Biochemist: The target is a DUF2147 domain-containing protein from Alphaproteobacteria, and the binder is a nanobody.

Target sequence: MASILPLILAMAAADTAGQAHAGLTPFGRWQTPDRGGIVELYACGAALCGKIVGGANPVERDTKNKNPDLRNRLLMGLVFMTGFRGGPRAWSGGKIYRPADGGTYSGTIRLVGENRLTLTGCIVWPLCRTQNWQRIIPPRQ

Starting nanobody: QVQLVESGGGLVQAGGSLRLSCAASGFISSARALYWYRQAPGKEREWVAAIIFSDDSTEYADSVKGRFTISRDNAKNTVYLQMNSLKPEDTAVYYCYVYAGRHYWGQGTQVTVSA

Modelled complex:
Amino acid sequence: MASILPLILAMAAADTAGQAHAGLTPFGRWQTPDRGGIVELYACGAALCGKIVGGANPVERDTKNKNPDLRNRLLMGLVFMTGFRGGPRAWSGGKIYRPADGGTYSGTIRLVGENRLTLTGCIVWPLCRTQNWQRIIPPRQ
Amino acid sequence: QVQLVESGGGLVQAGGSLRLSCAASGFISSARALYWYRQAPGKEREWVAAIIFSDDSTEYADSVKGRFTISRDNAKNTVYLQMNSLKPEDTAVYYCYVYAGRHYWGQGTQVTVSA
Repeated sequence: MASILPLILAMAAADTAGQAHAGLTPFGRWQTPDRGGIVELYACGAALCGKIVGGANPVERDTKNKNPDLRNRLLMGLVFMTGFRGGPRAWSGGKIYRPADGGTYSGTIRLVGENRLTLTGCIVWPLCRTQNWQRIIPPRQ
Repeated sequence: QVQLVESGGGLVQAGGSLRLSCAASGFISSARALYWYRQAPGKEREWVAAIIFSDDSTEYADSVKGRFTISRDNAKNTVYLQMNSLKPEDTAVYYCYVYAGRHYWGQGTQVTVSA
């Protein structure tokens, strides 16, 4: 009796989540593991780009940039992801600038479920690192 | 709220043409681009073309370059996908998509290209 009821509820929830997965892209706002950062993924031409829109230190500057002329720029508002193409769920061919080390990486994004994505950045394939990001769900309209 | 409706799909012989429409209702002023995607049976949905609203520039997947053209009619709030030189490989359900704070998909329109 109880196992039948929970199974029915789980199946309904899974069906809804499955439909939501098919209907979503990575566009929107995401919480990242780095420094409590918040990133907005948005359309830039036909590509997907990412910019920093929040973090623990809103006046932090790009002090590790390899170009000394850029070290005084704010991280807030920085477009650090460019050129991701494809979709709706998987986007590839992107570039990622990482302020923490001043490095530039090849990037891919994959939406996992409705509210998670993986961001994979590579120096040179297969030298890659993957982060998991969590979607920031907007309030109901 | 935004609602997208595709139309213009159908059955066509290889080498033929179809023009798809994506009619938008509601306000899409915050959207930056409209994308066409397609999904063949047993395959994942794949990108086809995009139009960028700021300057009407267009981009295409390699598999459709030179055969497909995306355009829009601002007066009717409609985006078109002209598909020429159609191949059986183009058989799919075609979807238009917009992100404007939320994800908006049309219901899709079936295109079937017979050999």

Where do they meet?

Structural biologist: Mostly on the target's loops, around Thr25 and Phe27, Gly45 and Ala46, and Arg85 to Pro88. The structures and effects on binding are all computed predictions, not measurements. Numbering runs sequentially along each chain, with no antibody scheme.

Biochemist: Is predicted binding lower or higher after changing the binder's Tyr97 to Gly?

Structural biologist: Much lower. In CDR3, Tyr97 hydrogen-bonds to target Thr25 and rests against both it and Phe27. Glycine has no side chain to do either, which may be why no reliable pose emerges.

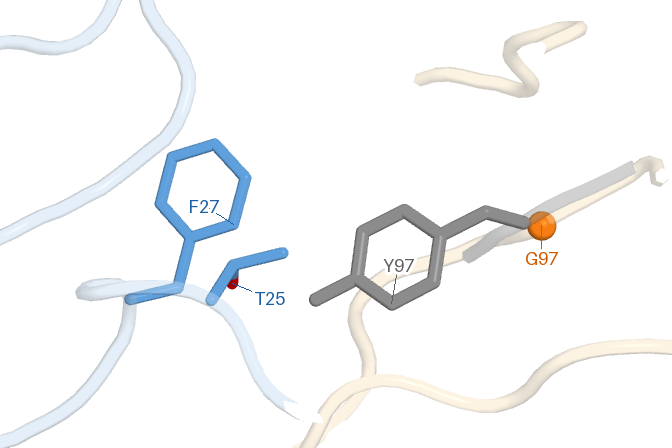
Tyr97 to Gly, overlaid on the earlier pose, with the old side chain gray, the new residue orange, and target Thr25 and Phe27 blue. Dashes in these pictures mark polar contacts in a single prediction; the text counts only contacts that most of the models share.

Biochemist: Is modelled binding worse or better with Tyr35 to Arg?

Structural biologist: Worse. This CDR1 ring lies against target Phe27 and Ala46. Arginine leaves the pose uncertain; its charge probably suits that nonpolar patch poorly.

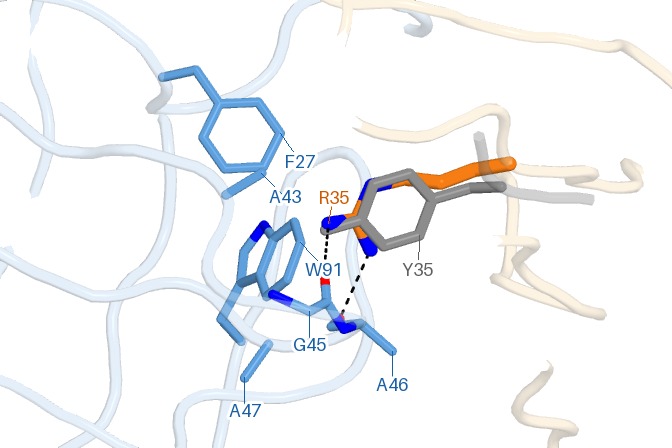
Tyr35 to Arg, near target Phe27, Ala46 and Trp91.

Biochemist: True or false: Tyr99 to Asn strengthens predicted binding.

Structural biologist: False; it gets far weaker. Tyr99, in CDR3, covers target Phe27 and Gly28. A short polar amide presumably cannot replace that broad ring, and the variant has no dependable placement.

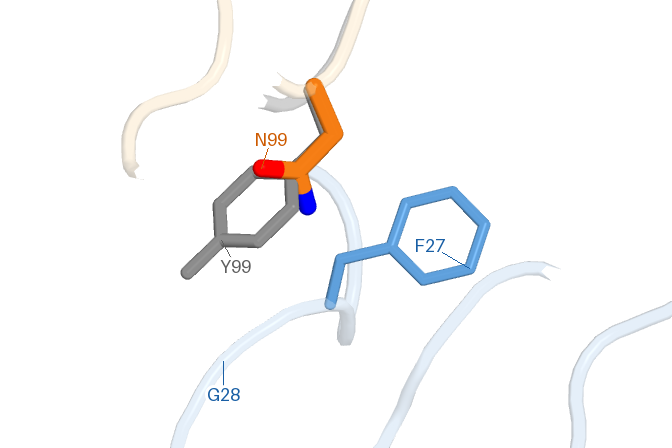
Tyr99 to Asn, overlaid on the earlier pose beside target Phe27 and Gly28.

Biochemist: Which direction does computed affinity move with Tyr35 to Lys?

Structural biologist: Sharply downward, with no trustworthy pose. Like arginine, lysine swaps the ring facing target Phe27 and Ala46 for a flexible, charged chain, suggesting the same mismatch.

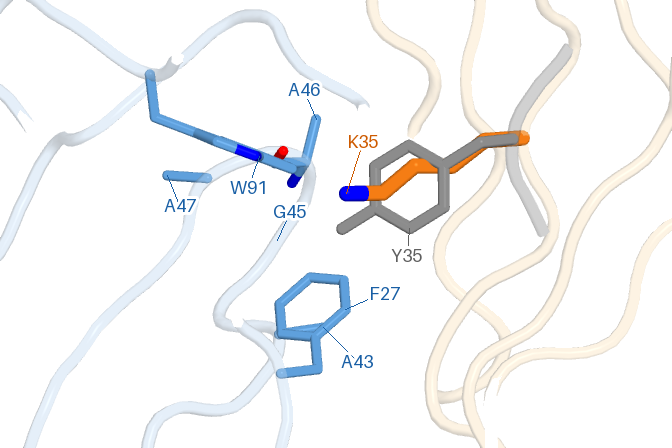
Tyr35 to Lys, overlaid on the earlier pose near target Phe27, Ala46 and Trp91.

Biochemist: Would Phe53 to Trp strengthen the binder's grip?

Structural biologist: Yes, it is predicted to. Neither ring at this CDR2 position keeps steady contact with the target, so the contacts don't explain the gain. Trp53 is carried forward in the running best.

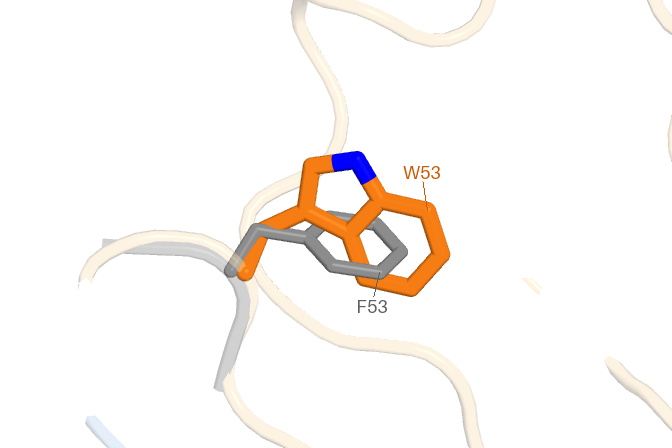
Phe53 to Trp, with no target residue close enough to draw.

Biochemist: Is expected binding lower or higher after Ile52 to Gly?

Structural biologist: Higher. In CDR2, isoleucine leans on target Gly45, whereas glycine only grazes Gly45 and Ala46. Binder Ser57 gains a hydrogen bond to the backbone of target Ala46, perhaps because removing bulk lets the loops settle together. Binder Arg32 loses its hydrogen bond to target Ala43's backbone, and binder His103 loses its packing and hydrogen bond with target Phe27. Even so, Gly52 joins the running best.

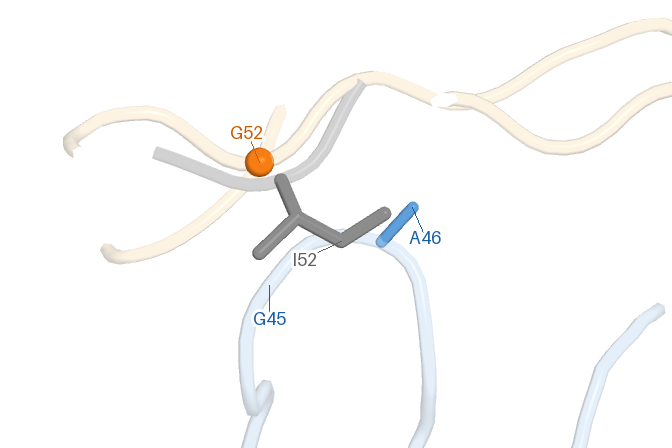
Ile52 to Gly beside target Gly45 and Ala46, with the old binder overlaid on the new pose.

Biochemist: Is predicted binding worse or better with Tyr97 to Pro?

Structural biologist: Worse. Proline keeps neither the hydrogen bond to target Thr25 nor the packing against Thr25 and Phe27. Binder Tyr99 also slips off target Gly28, and binder Arg32 off target Tyr42. A new hydrogen bond from binder His103 to target Thr25's backbone apparently cannot compensate.

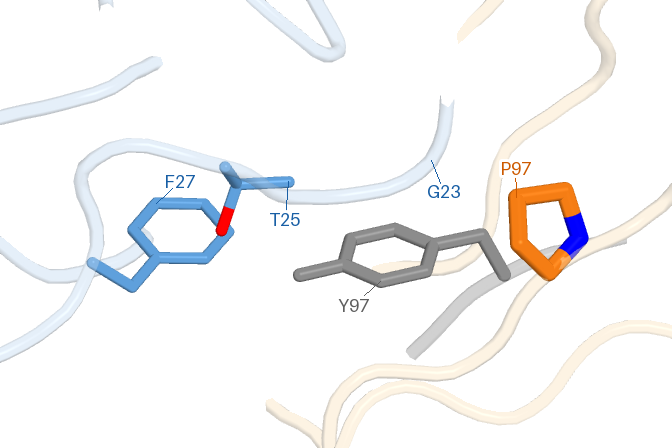
Tyr97 to Pro, near target Gly23, Thr25 and Phe27.

Biochemist: True or false: Tyr35 to Phe strengthens modelled binding.

Structural biologist: True, it improves. In the running best, Tyr35 sits against target Phe27 and Trp91, and phenylalanine keeps both contacts. Shedding the hydroxyl plausibly suits these hydrophobic neighbours, although binder Lys65 now lies near the similarly charged target Arg85. Phe35 is kept, alongside Gly52 and Trp53.

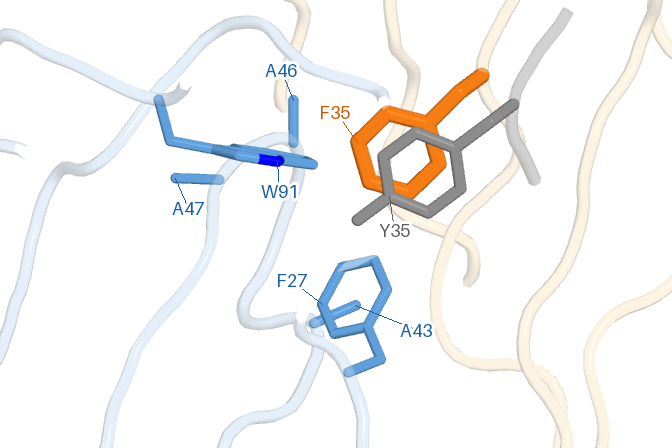
Tyr35 to Phe, near target Phe27, Ala46 and Trp91.

Biochemist: Which way does predicted affinity move with Gly52 to Tyr?

Structural biologist: Steeply downward, and the pose becomes unreliable. Glycine just brushes target Gly45 and Ala46, where there is probably no room for a ring.

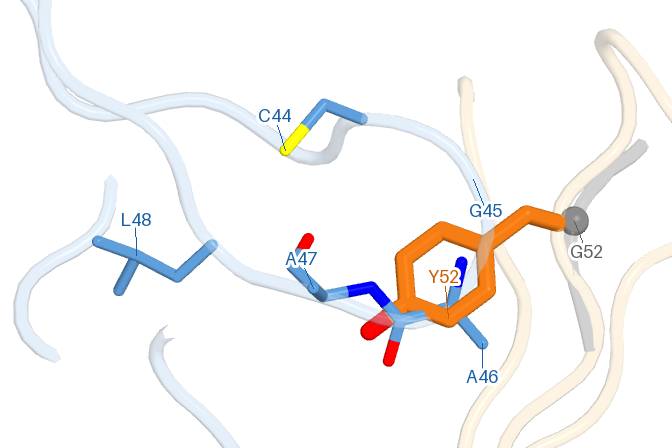
Gly52 to Tyr, overlaid on the earlier pose beside target Cys44 through Leu48.

Biochemist: Would Gly52 to Thr tighten the grip?

Structural biologist: No, the modelled grip weakens. Threonine presses on target Gly45, and binder Phe35 gains contact with target Ala46, but binder Ser57 loses its hydrogen bond there. Binder Trp47 also loses its contact with target Arg85 and its backbone hydrogen bond with target Gly87. Like isoleucine, this branched residue may hold the surfaces apart.

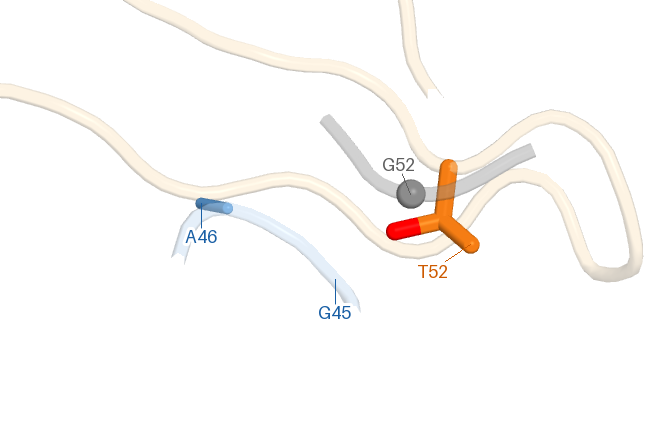
Gly52 to Thr, beside target Gly45 and Ala46.

Biochemist: Is computed binding lower or higher after Ala50 to Leu?

Structural biologist: Far lower. This CDR2 methyl group meets target Ala46. Leucine likely overfills the space, though without a credible pose that remains an inference.

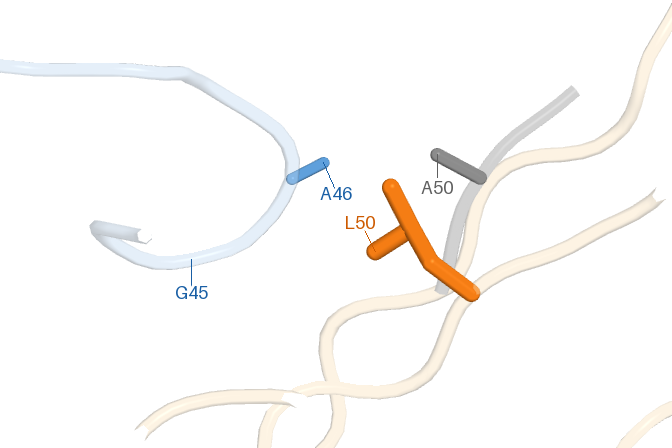
Ala50 to Leu, beside target Gly45 and Ala46.

Biochemist: Is expected binding worse or better with Gly52 to Phe?

Structural biologist: Much worse, with no convincing placement. Phenylalanine fares like tyrosine here, pointing to bulk beside target Gly45 and Ala46, rather than the hydroxyl, as the likely trouble.

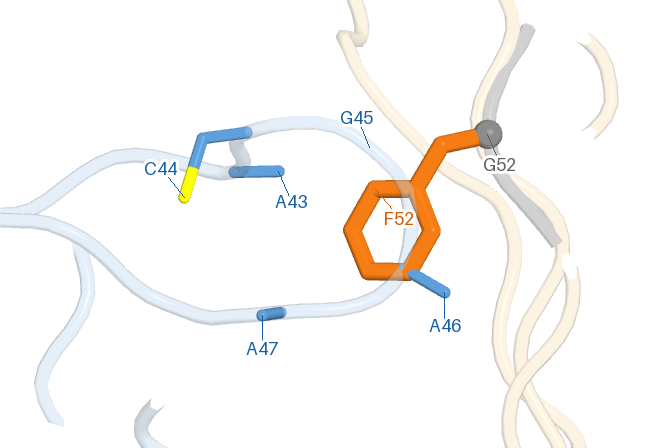
Gly52 to Phe, overlaid on the earlier pose beside target Ala43 through Ala47.

Biochemist: True or false: His103 to Asn strengthens predicted binding.

Structural biologist: False; it is essentially unchanged. In the running best, this CDR3 histidine touches target Ala22, Thr25 and Phe27 and hydrogen-bonds to Thr25. Asparagine keeps only the hydrogen bond, so the ring's packing seems dispensable. His103 stays.

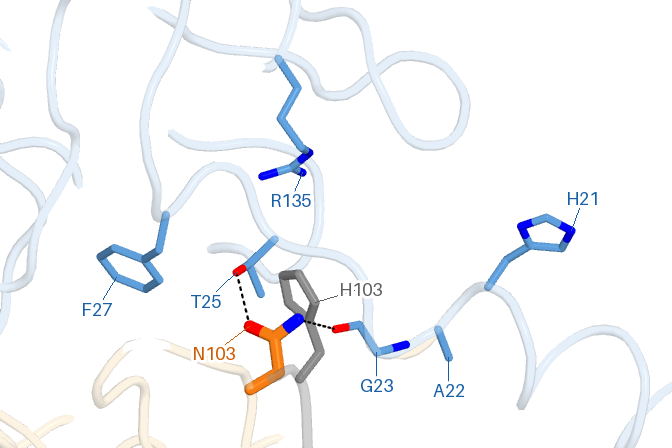
His103 to Asn, near target Ala22, Thr25 and Phe27.

Biochemist: Which direction does modelled affinity move with Thr58 to Ser?

Structural biologist: It stays about level. Either CDR2 residue merely skims target Ala46, so threonine's extra methyl probably contributes little. The running best keeps Thr58.

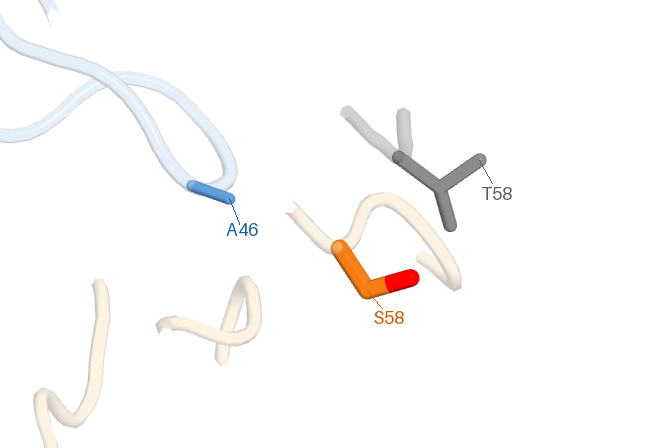
Thr58 to Ser, near target Ala46.

Biochemist: Would Tyr99 to Thr strengthen the hold on the target?

Structural biologist: No, the predicted hold weakens greatly, and the pose is in doubt. Threonine is presumably too short to cover target Phe27 and Gly28 as tyrosine does.

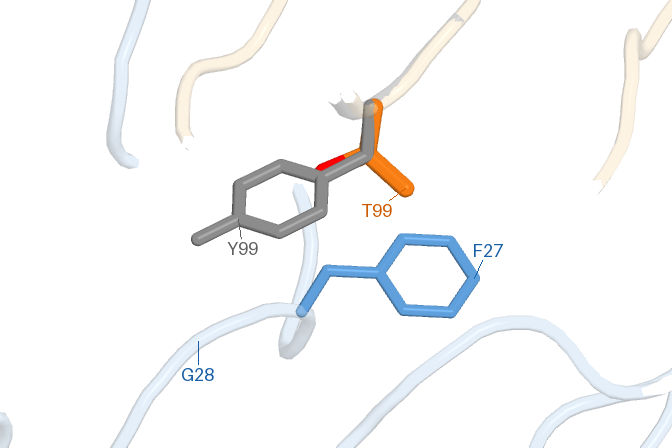
Tyr99 to Thr, overlaid on the earlier pose beside target Phe27 and Gly28.

Biochemist: Is computed binding lower or higher after Tyr99 to Asp?

Structural biologist: Much lower, again without a reliable pose. Burying a charge against target Phe27 and Gly28 could be costly, but neutral asparagine and threonine also fare badly, so losing the ring is the likelier common cause.

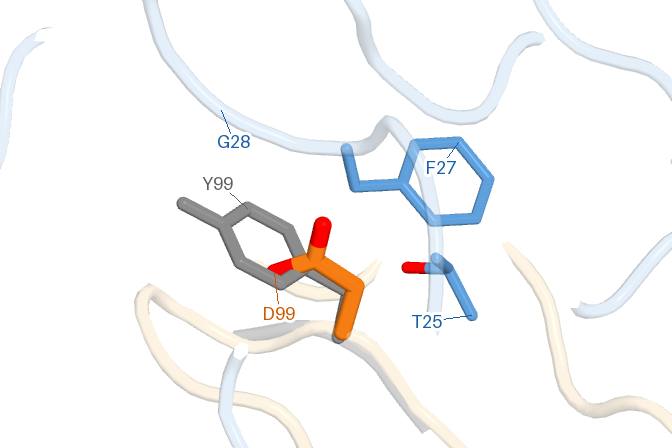
Tyr99 to Asp, overlaid on the earlier pose near target Thr25, Phe27 and Gly28.

Biochemist: Is predicted binding worse or better with Ile51 to Asp?

Structural biologist: Neither; about the same. This CDR2 isoleucine hardly reaches target Ala46, and aspartate makes no lasting contact, so the position seems peripheral to binding. Ile51 remains.

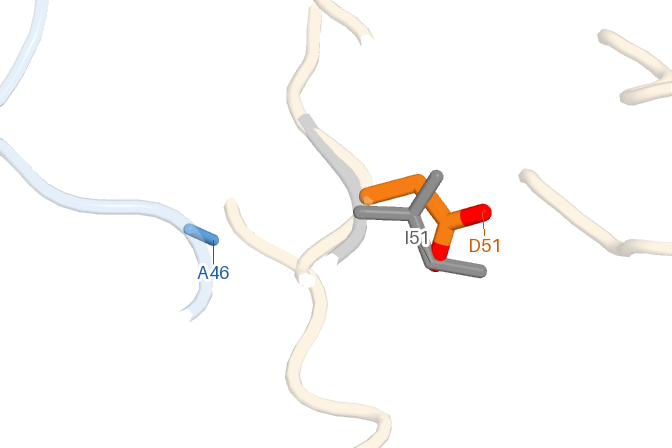
Ile51 to Asp, near target Ala46.

Biochemist: Which design comes out best overall?

Structural biologist: The one combining Tyr35 to Phe, Ile52 to Gly and Phe53 to Trp. It is predicted to bind far better than the starting nanobody, with a confidently modelled interface.

Final sequence: QVQLVESGGGLVQAGGSLRLSCAASGFISSARALFWYRQAPGKEREWVAAIGWSDDSTEYADSVKGRFTISRDNAKNTVYLQMNSLKPEDTAVYYCYVYAGRHYWGQGTQVTVSA

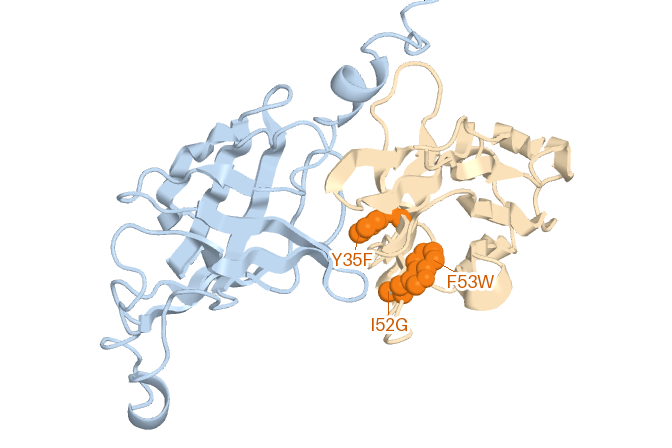
The whole final complex, with the target pale blue, the binder pale orange, and side chains that differ from the start as orange spheres.

Biochemist: So what does this target want from a binder?

Structural biologist: The predictions favor aromatic rings around target Phe27: binder Tyr97, which also hydrogen-bonds to target Thr25; binder Tyr99, which covers target Gly28; and binder Phe35, which reaches target Trp91. Facing target Gly45 and Ala46, they favor very small binder residues, Ala50 and Gly52, apparently letting binder Ser57 reach the target's backbone. Tryptophan is preferred to phenylalanine at binder position 53, for no visible reason.

Binder Tyr37, Arg45, Trp47 and Trp105 line the target's Arg85 to Pro88 loop, and binder Glu59 forms a salt bridge with target Arg85, though no variant tests these. Binder positions 51, 58 and 103 tolerate the changes tried. In the binder, the predictions argue against positive charge at 35, added bulk at 50 or 52, and giving up the ring at 97 or 99.